Interviewer: What chemical problem does this site pose?

Designer: A binder has to cover exposed hydrophobic side chains while accommodating the charged and polar groups beside them. The target is an anti-sigma factor antagonist from Nitrospirota, and the binder is a nanobody. All structures and binding effects here are computed, not measured.

Interviewer: The target sequence is: MQITERRIGQSIILDLTGELSYANRTTFKAAVERSKRAGCRHLILNMQGVRFLDSSALGTLALLAQSFPAAQGMVSLLNPQSYVKEIITLANLHQILPVYNSEQDALAGSRLPAAG

The starting nanobody, our first reference, is: DVQLVESGGGLVQAGGSLRLSCAASGFTFSNYFMYWGRQAPGKGREWVSFINKNGSITAYASSVKGRFTISRDNAKNTLYLQMNNLKPEDTALYYCAKMDFSRLSYEKDSWGQGTQVTVSS

The predicted pose of the binder on its target:
Amino acid sequence: MQITERRIGQSIILDLTGELSYANRTTFKAAVERSKRAGCRHLILNMQGVRFLDSSALGTLALLAQSFPAAQGMVSLLNPQSYVKEIITLANLHQILPVYNSEQDALAGSRLPAAG
Amino acid sequence: DVQLVESGGGLVQAGGSLRLSCAASGFTFSNYFMYWGRQAPGKGREWVSFINKNGSITAYASSVKGRFTISRDNAKNTLYLQMNNLKPEDTALYYCAKMDFSRLSYEKDSWGQGTQVTVSS
């Protein structure tokens, strides 16, 4: 797995290439922790280069989404391949892990009003 | 014990076809989404296709869409991959795995030992 970090304003984009899996969890978690320490308000995971993920990756993404309170920051996905998008929908994660199809939309990252 | 045993691999010329099978035991097969992955020598793993519990929803990597078909027979606890119009870049070790979305597993997926597919030009 390779991760490139890009900072744009209050957002950090992680460009992920290869596999997001149990085997690579330490590398991914380290990049996330660096983003948190840098004060990131919007963490954007660019999934275009992700060719493989497993069940542990889905669990890690769910925990990550829950660790960014809506008032303090958010996590979103950018350009997942079609099967990743289907898996996220089937796992019902799209409600807590927004998916964008363009970097411009992800960076504009307007928060939808909280339900209720 | 979870066991996944792949078969049906072999050597085939470009343009040919193969049908892979994955025999599953040690778990309730019909309760799990299943997928095929592949790994070429010296390269990272790549997903190929997945299928939901009853087979009504399937998805494919763009590199194989239109050429490969995933299916399952829950009565026989068997997952299949029909591979048509094979290309040299399809050469890889193919393995099946189970995936559980309902629990958001933090554990490594169970997978088989794989079956080798070699496509000659």

Numbering is sequential along each chain, with no antibody scheme. Does F50V with K108L make the nanobody a weaker binder?

Designer: Yes, it is predicted to be weaker. Binder F50, in CDR2, lies against target Y83, E86, I87 and L90, while K108, in CDR3, meets target Y22. Valine has less reach and leucine removes a charge, but the variant has no reliable pose, and neither mutation can be blamed alone.

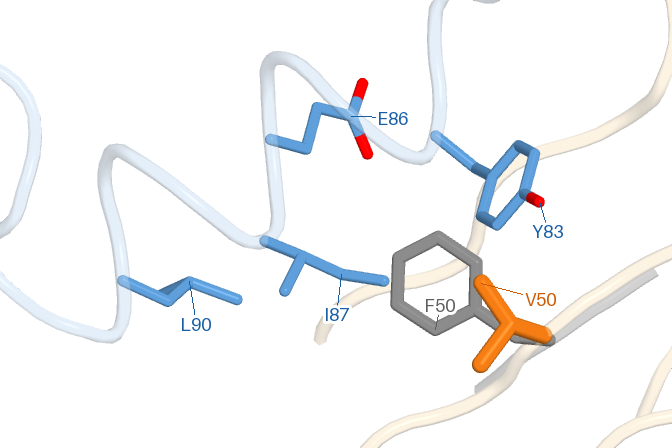
F50V beside target Y83, E86, I87 and L90, with the old side chain gray, the new one orange and target residues blue. Here and below, any dashes link polar atoms that lie close in one sampled model; the text follows the consensus of the predictions, so the two can differ.

Interviewer: What happens when the binder instead carries Y106R and D109N?

Designer: Predicted binding deteriorates. In CDR3, Y106 touches target G59 and L63, and D109 hydrogen-bonds to both the side chain and backbone of target S55. Asparagine removes a negative charge near target D54, but it may weaken those bonds, and arginine may suit the nonpolar patch poorly.

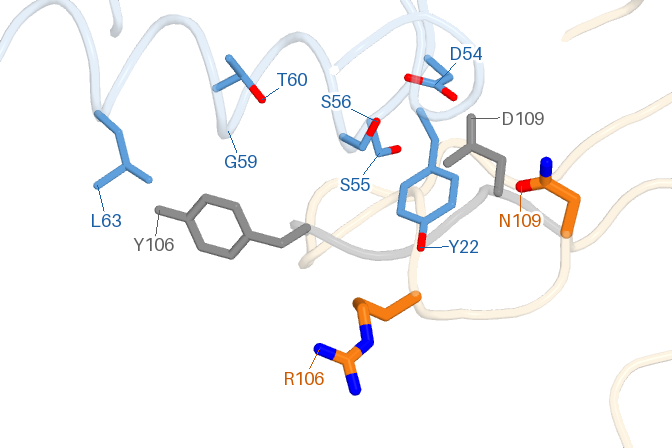
Y106R and D109N laid onto the reference pose, near target D54, S55, G59 and L63.

Interviewer: Predict the consequence of Y35V for target engagement.

Designer: Probably weaker engagement, by the prediction. Binder Y35, in CDR1, rests against target F52. Valine is hydrophobic too, but is presumably too short to replace a contact between two rings.

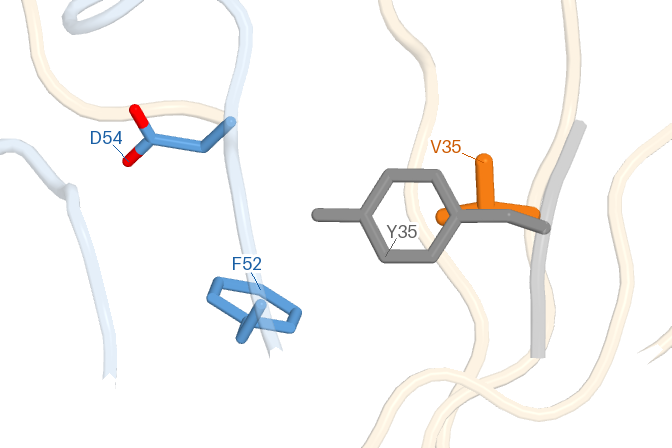
Y35V with target F52 and D54.

Interviewer: Is Y35R a neutral change for binding?

Designer: No, it is predicted to be very detrimental. Arginine has length, but it puts a flexible, charged group where a ring meets target F52. Nearby target D54 apparently offers no rescue, though the variant cannot be placed with confidence. The start remains the reference.

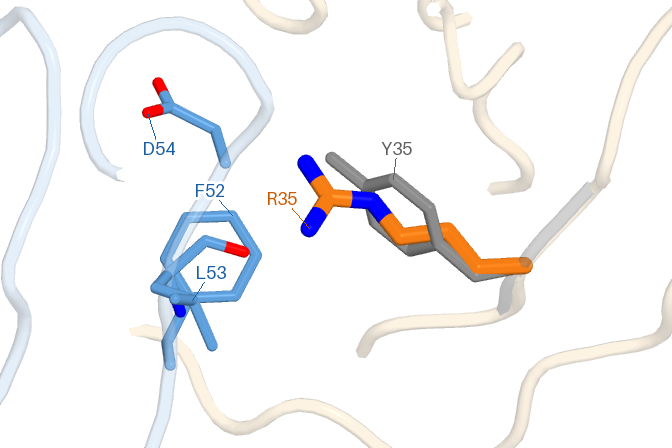
Y35R laid onto the reference pose, with target F52, L53 and D54.

Interviewer: Does M99F with F101Y weaken the binder?

Designer: No, it is predicted to bind more strongly, and both CDR3 mutations enter the reference. Binder M99 touches only target D54, whereas F99 also reaches L53, S55, L58 and I87. Meanwhile, binder position 101 gives up target L58, I87 and L90 for A91. The ring at 99 plausibly fills hydrophobic space better, but this trial does not separate the two.

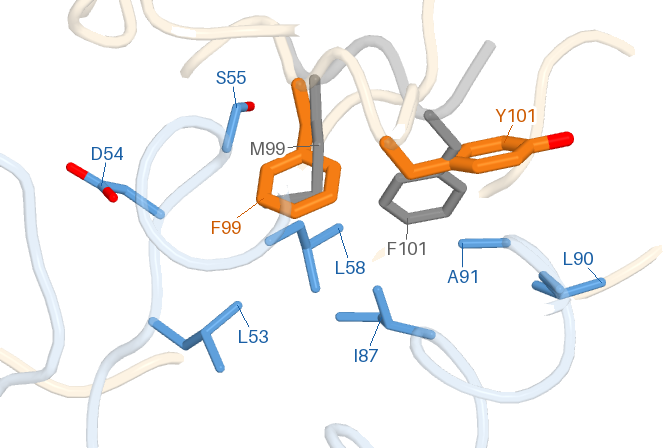
M99F and F101Y among target L53, D54, S55, L58, I87, L90 and A91.

Interviewer: What happens to binding with K108H?

Designer: It is predicted to deteriorate sharply. Binder K108 lies against target Y22, and lysine's flexible chain and charged tip can both suit an aromatic face. The stiffer histidine may fit badly there, although no dependable pose shows how.

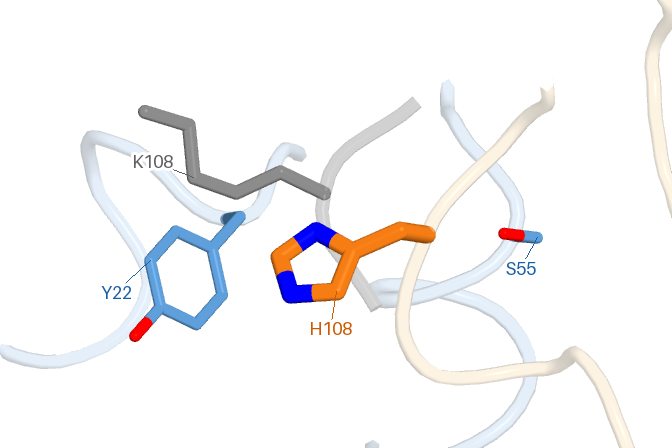
K108H with target Y22 and S55.

Interviewer: What do you predict for engagement with I57F?

Designer: Much weaker engagement is expected. In the reference, binder I57 in CDR2 touches target L90. Phenylalanine keeps the hydrophobic character but replaces a compact branch with a broad ring. That shape may be awkward, but the contacts do not explain so large a loss.

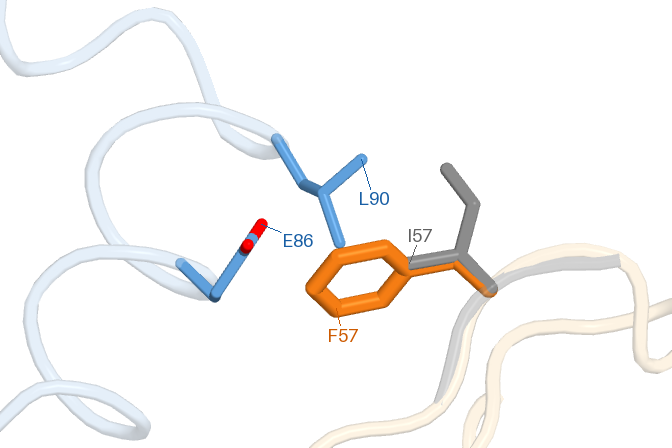
I57F laid onto the reference pose, with target E86 and L90.

Interviewer: Is R103S with Y106D neutral?

Designer: No, the pair is computed to be strongly detrimental. Binder R103 has no consistent partner in this reference, while Y106 leans on target L63. Putting aspartate against leucine would plausibly be costly, though losing the arginine could also affect the loop.

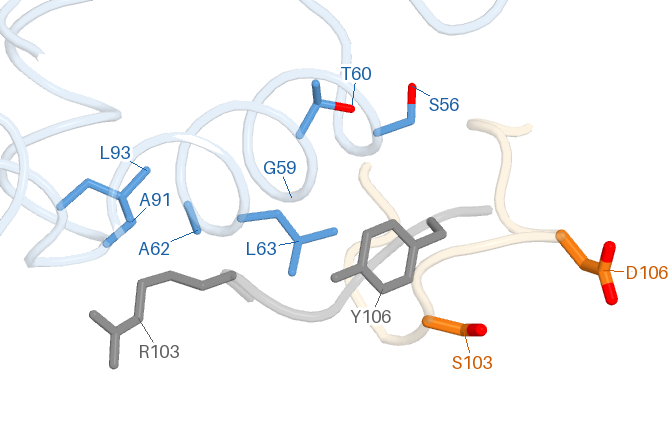
R103S and Y106D laid onto the reference pose, near target G59, A62, L63 and L93.

Interviewer: Does I57Y with Y106L make a weaker binder?

Designer: No, predicted binding is about unchanged, and neither mutation is kept. Binder L106 retains target L63 and adds G59 and T60, so a ring at 106 seems dispensable here. Binder position 57 moves from target L90 to E86, and binder F50 also loses L90. Gains and losses may cancel. Since tyrosine is tolerated at 57 in this pair, bulk alone is a poor explanation for I57F.

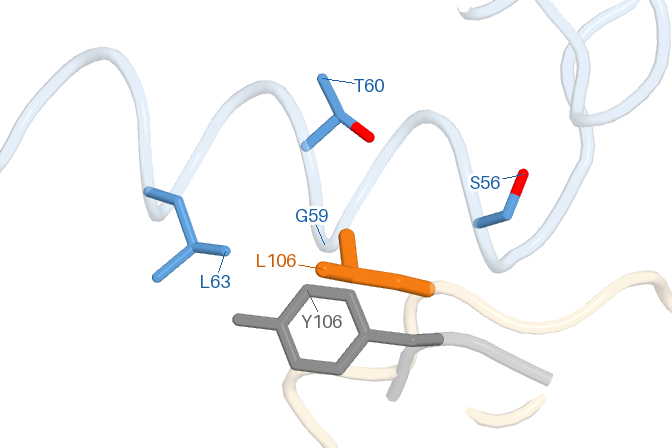
Y106L with target S56, G59, T60 and L63.

Interviewer: How does binding respond when the binder carries Y35M?

Designer: It falls steeply in the prediction, leaving no trustworthy pose. Methionine is hydrophobic and longer than valine, yet it too fails to replace binder Y35 against target F52. All three substitutions suggest that tyrosine's flat ring, or perhaps its hydroxyl, matters.

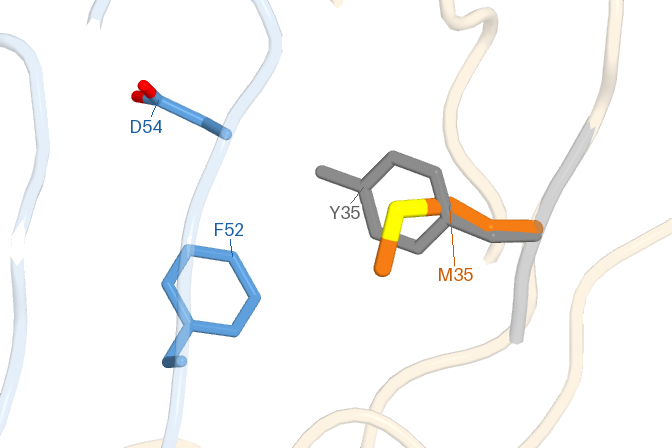
Y35M with target F52 and D54.

Interviewer: Predict the consequence of R103S with Y106H.

Designer: Engagement is expected to be much weaker. Histidine offers target L63 a smaller, more polar ring than binder Y106 does. However, this pair shares R103S with the Y106D trial, so binder R103 could matter despite lacking a steady contact.

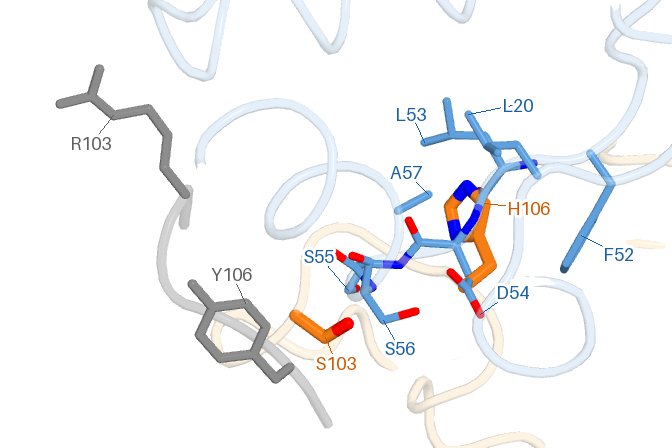
R103S and Y106H laid onto the reference pose, with target L20 and F52 through A57.

Interviewer: Is S105R with D109R a neutral change?

Designer: No, it is predicted to be highly detrimental. Binder S105 only grazes target S55 and S56, while binder D109 hydrogen-bonds to S55. A positive charge near target D54 looks attractive, but two long arginines may crowd this spot and sacrifice those bonds.

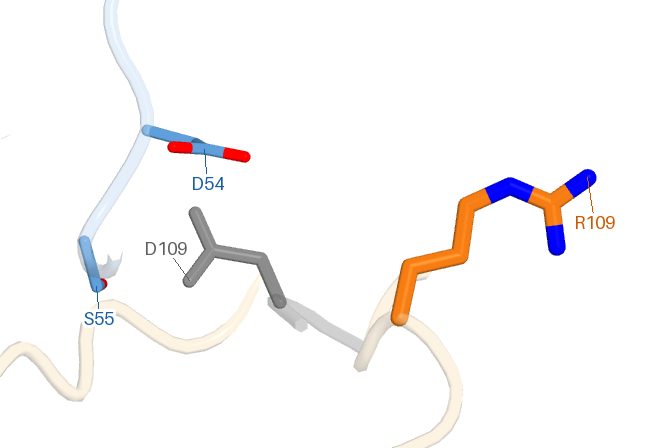
D109R laid onto the reference pose, with target D54 and S55.

Interviewer: Does F99M with K108N weaken binding?

Designer: Yes, greatly, according to the prediction, so the reference stands. Restoring methionine removes the binder ring that spans target L53, L58 and I87, while asparagine shortens the side chain facing target Y22. Losing the ring is a plausible cause, but it is not isolated here.

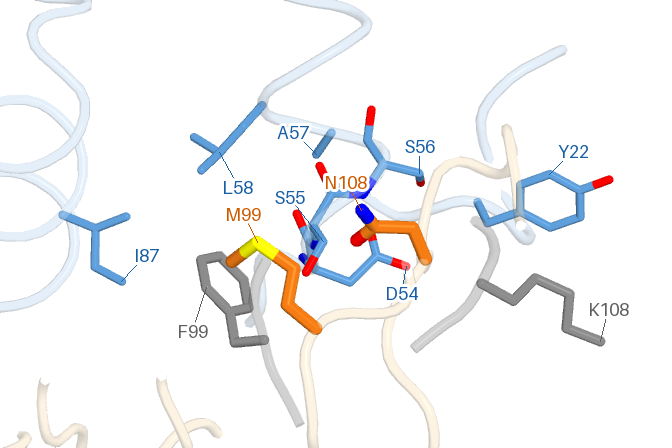
F99M and K108N laid onto the reference pose, near target Y22, D54, S55, L58 and I87.

Interviewer: What happens with Y101M and K108N?

Designer: Predicted binding improves, and both join the reference. Binder Y101 touches only target A91, whereas M101 reaches I87 and L90 as well. A flexible nonpolar chain may follow this helical surface better. Binder N108 keeps the contact with target Y22, and its presence in an improved design points toward F99M as the trouble in the previous trial.

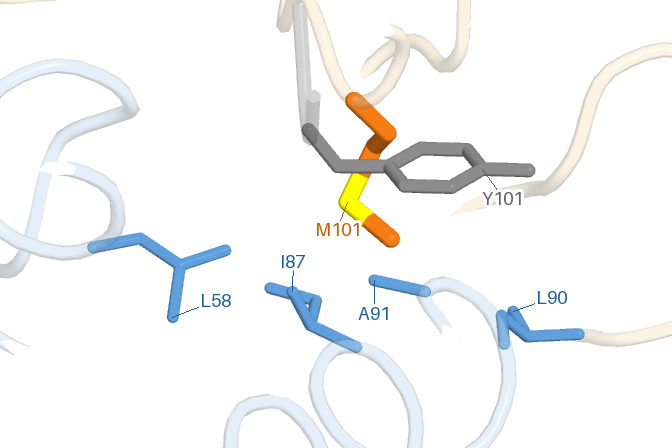
Y101M with target L58, I87, L90 and A91.

Interviewer: What consequence do you predict for D109Y?

Designer: Much weaker predicted engagement. This mutation alone removes the binder carboxylate that hydrogen-bonds to target S55, and no convincing pose remains. A bulky phenol probably cannot reproduce that geometry, and the result agrees with both paired trials that replace D109.

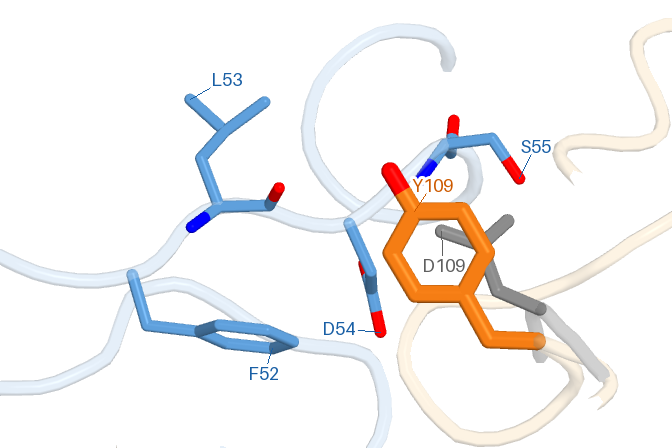
D109Y with target F52, L53, D54 and S55.

Interviewer: Is N108D neutral as far as binding goes?

Designer: No, it is predicted to be beneficial, and it is kept. Binder D108 still meets target Y22, although it brings a like charge close to target D54. Elsewhere, binder R103 gains contacts with target A62 and L93. The loop may settle differently, since the local contacts alone do not explain the gain.

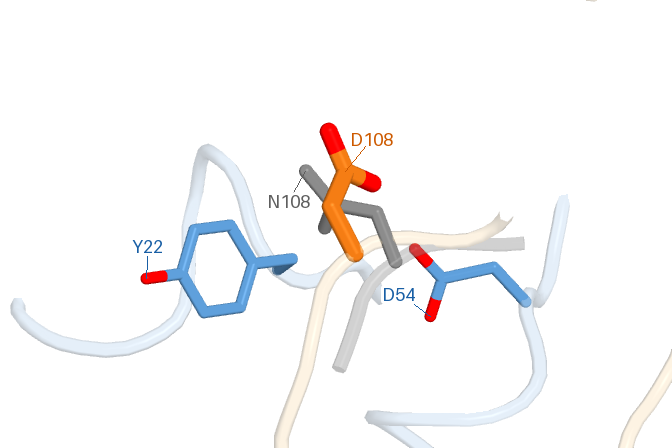
N108D with target Y22 and D54.

Interviewer: Which design is best overall?

Designer: This one, which differs from the start by M99F, F101M and K108D. It is predicted to bind far better than the start, with moderate confidence in the modelled interface. Its sequence is: DVQLVESGGGLVQAGGSLRLSCAASGFTFSNYFMYWGRQAPGKGREWVSFINKNGSITAYASSVKGRFTISRDNAKNTLYLQMNNLKPEDTALYYCAKFDMSRLSYEDDSWGQGTQVTVSS

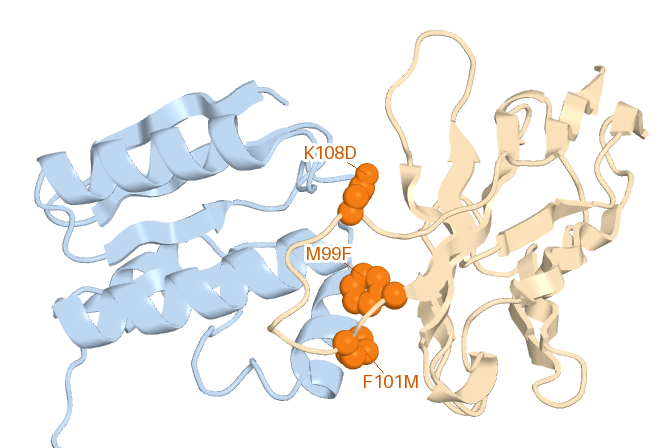
The whole complex, with the target pale blue, the binder pale orange and the side chains of M99F, F101M and K108D as orange spheres.

Interviewer: So what does this target want from a binder?

Designer: The predictions favor well-fitted hydrophobic cover. That means phenylalanine at binder position 99 against target L53, L58 and I87, and a flexible methionine at 101 over target I87, L90 and A91. Binder F33, F50 and I57 gather around target L90, and binder Y35 is best kept against target F52.

They also favor a short polar anchor, binder D109, bonded to target S55. In the framework, binder R45 forms a salt bridge with target E19, and binder W47 makes a backbone hydrogen bond with target R51, though no trial varies either. At binder position 108, beside target Y22, aspartate is preferred to asparagine, and binder R103 seems worth retaining.

The predictions argue against removing the binder's rings at 35, 50 and 99, placing histidine at 108 or phenylalanine at 57, putting charge at 106, or replacing D109, though the evidence at 50, 99, 103 and 106 comes from paired mutations. Near target D54, they appear to favor fit and hydrogen bonding over simple charge matching.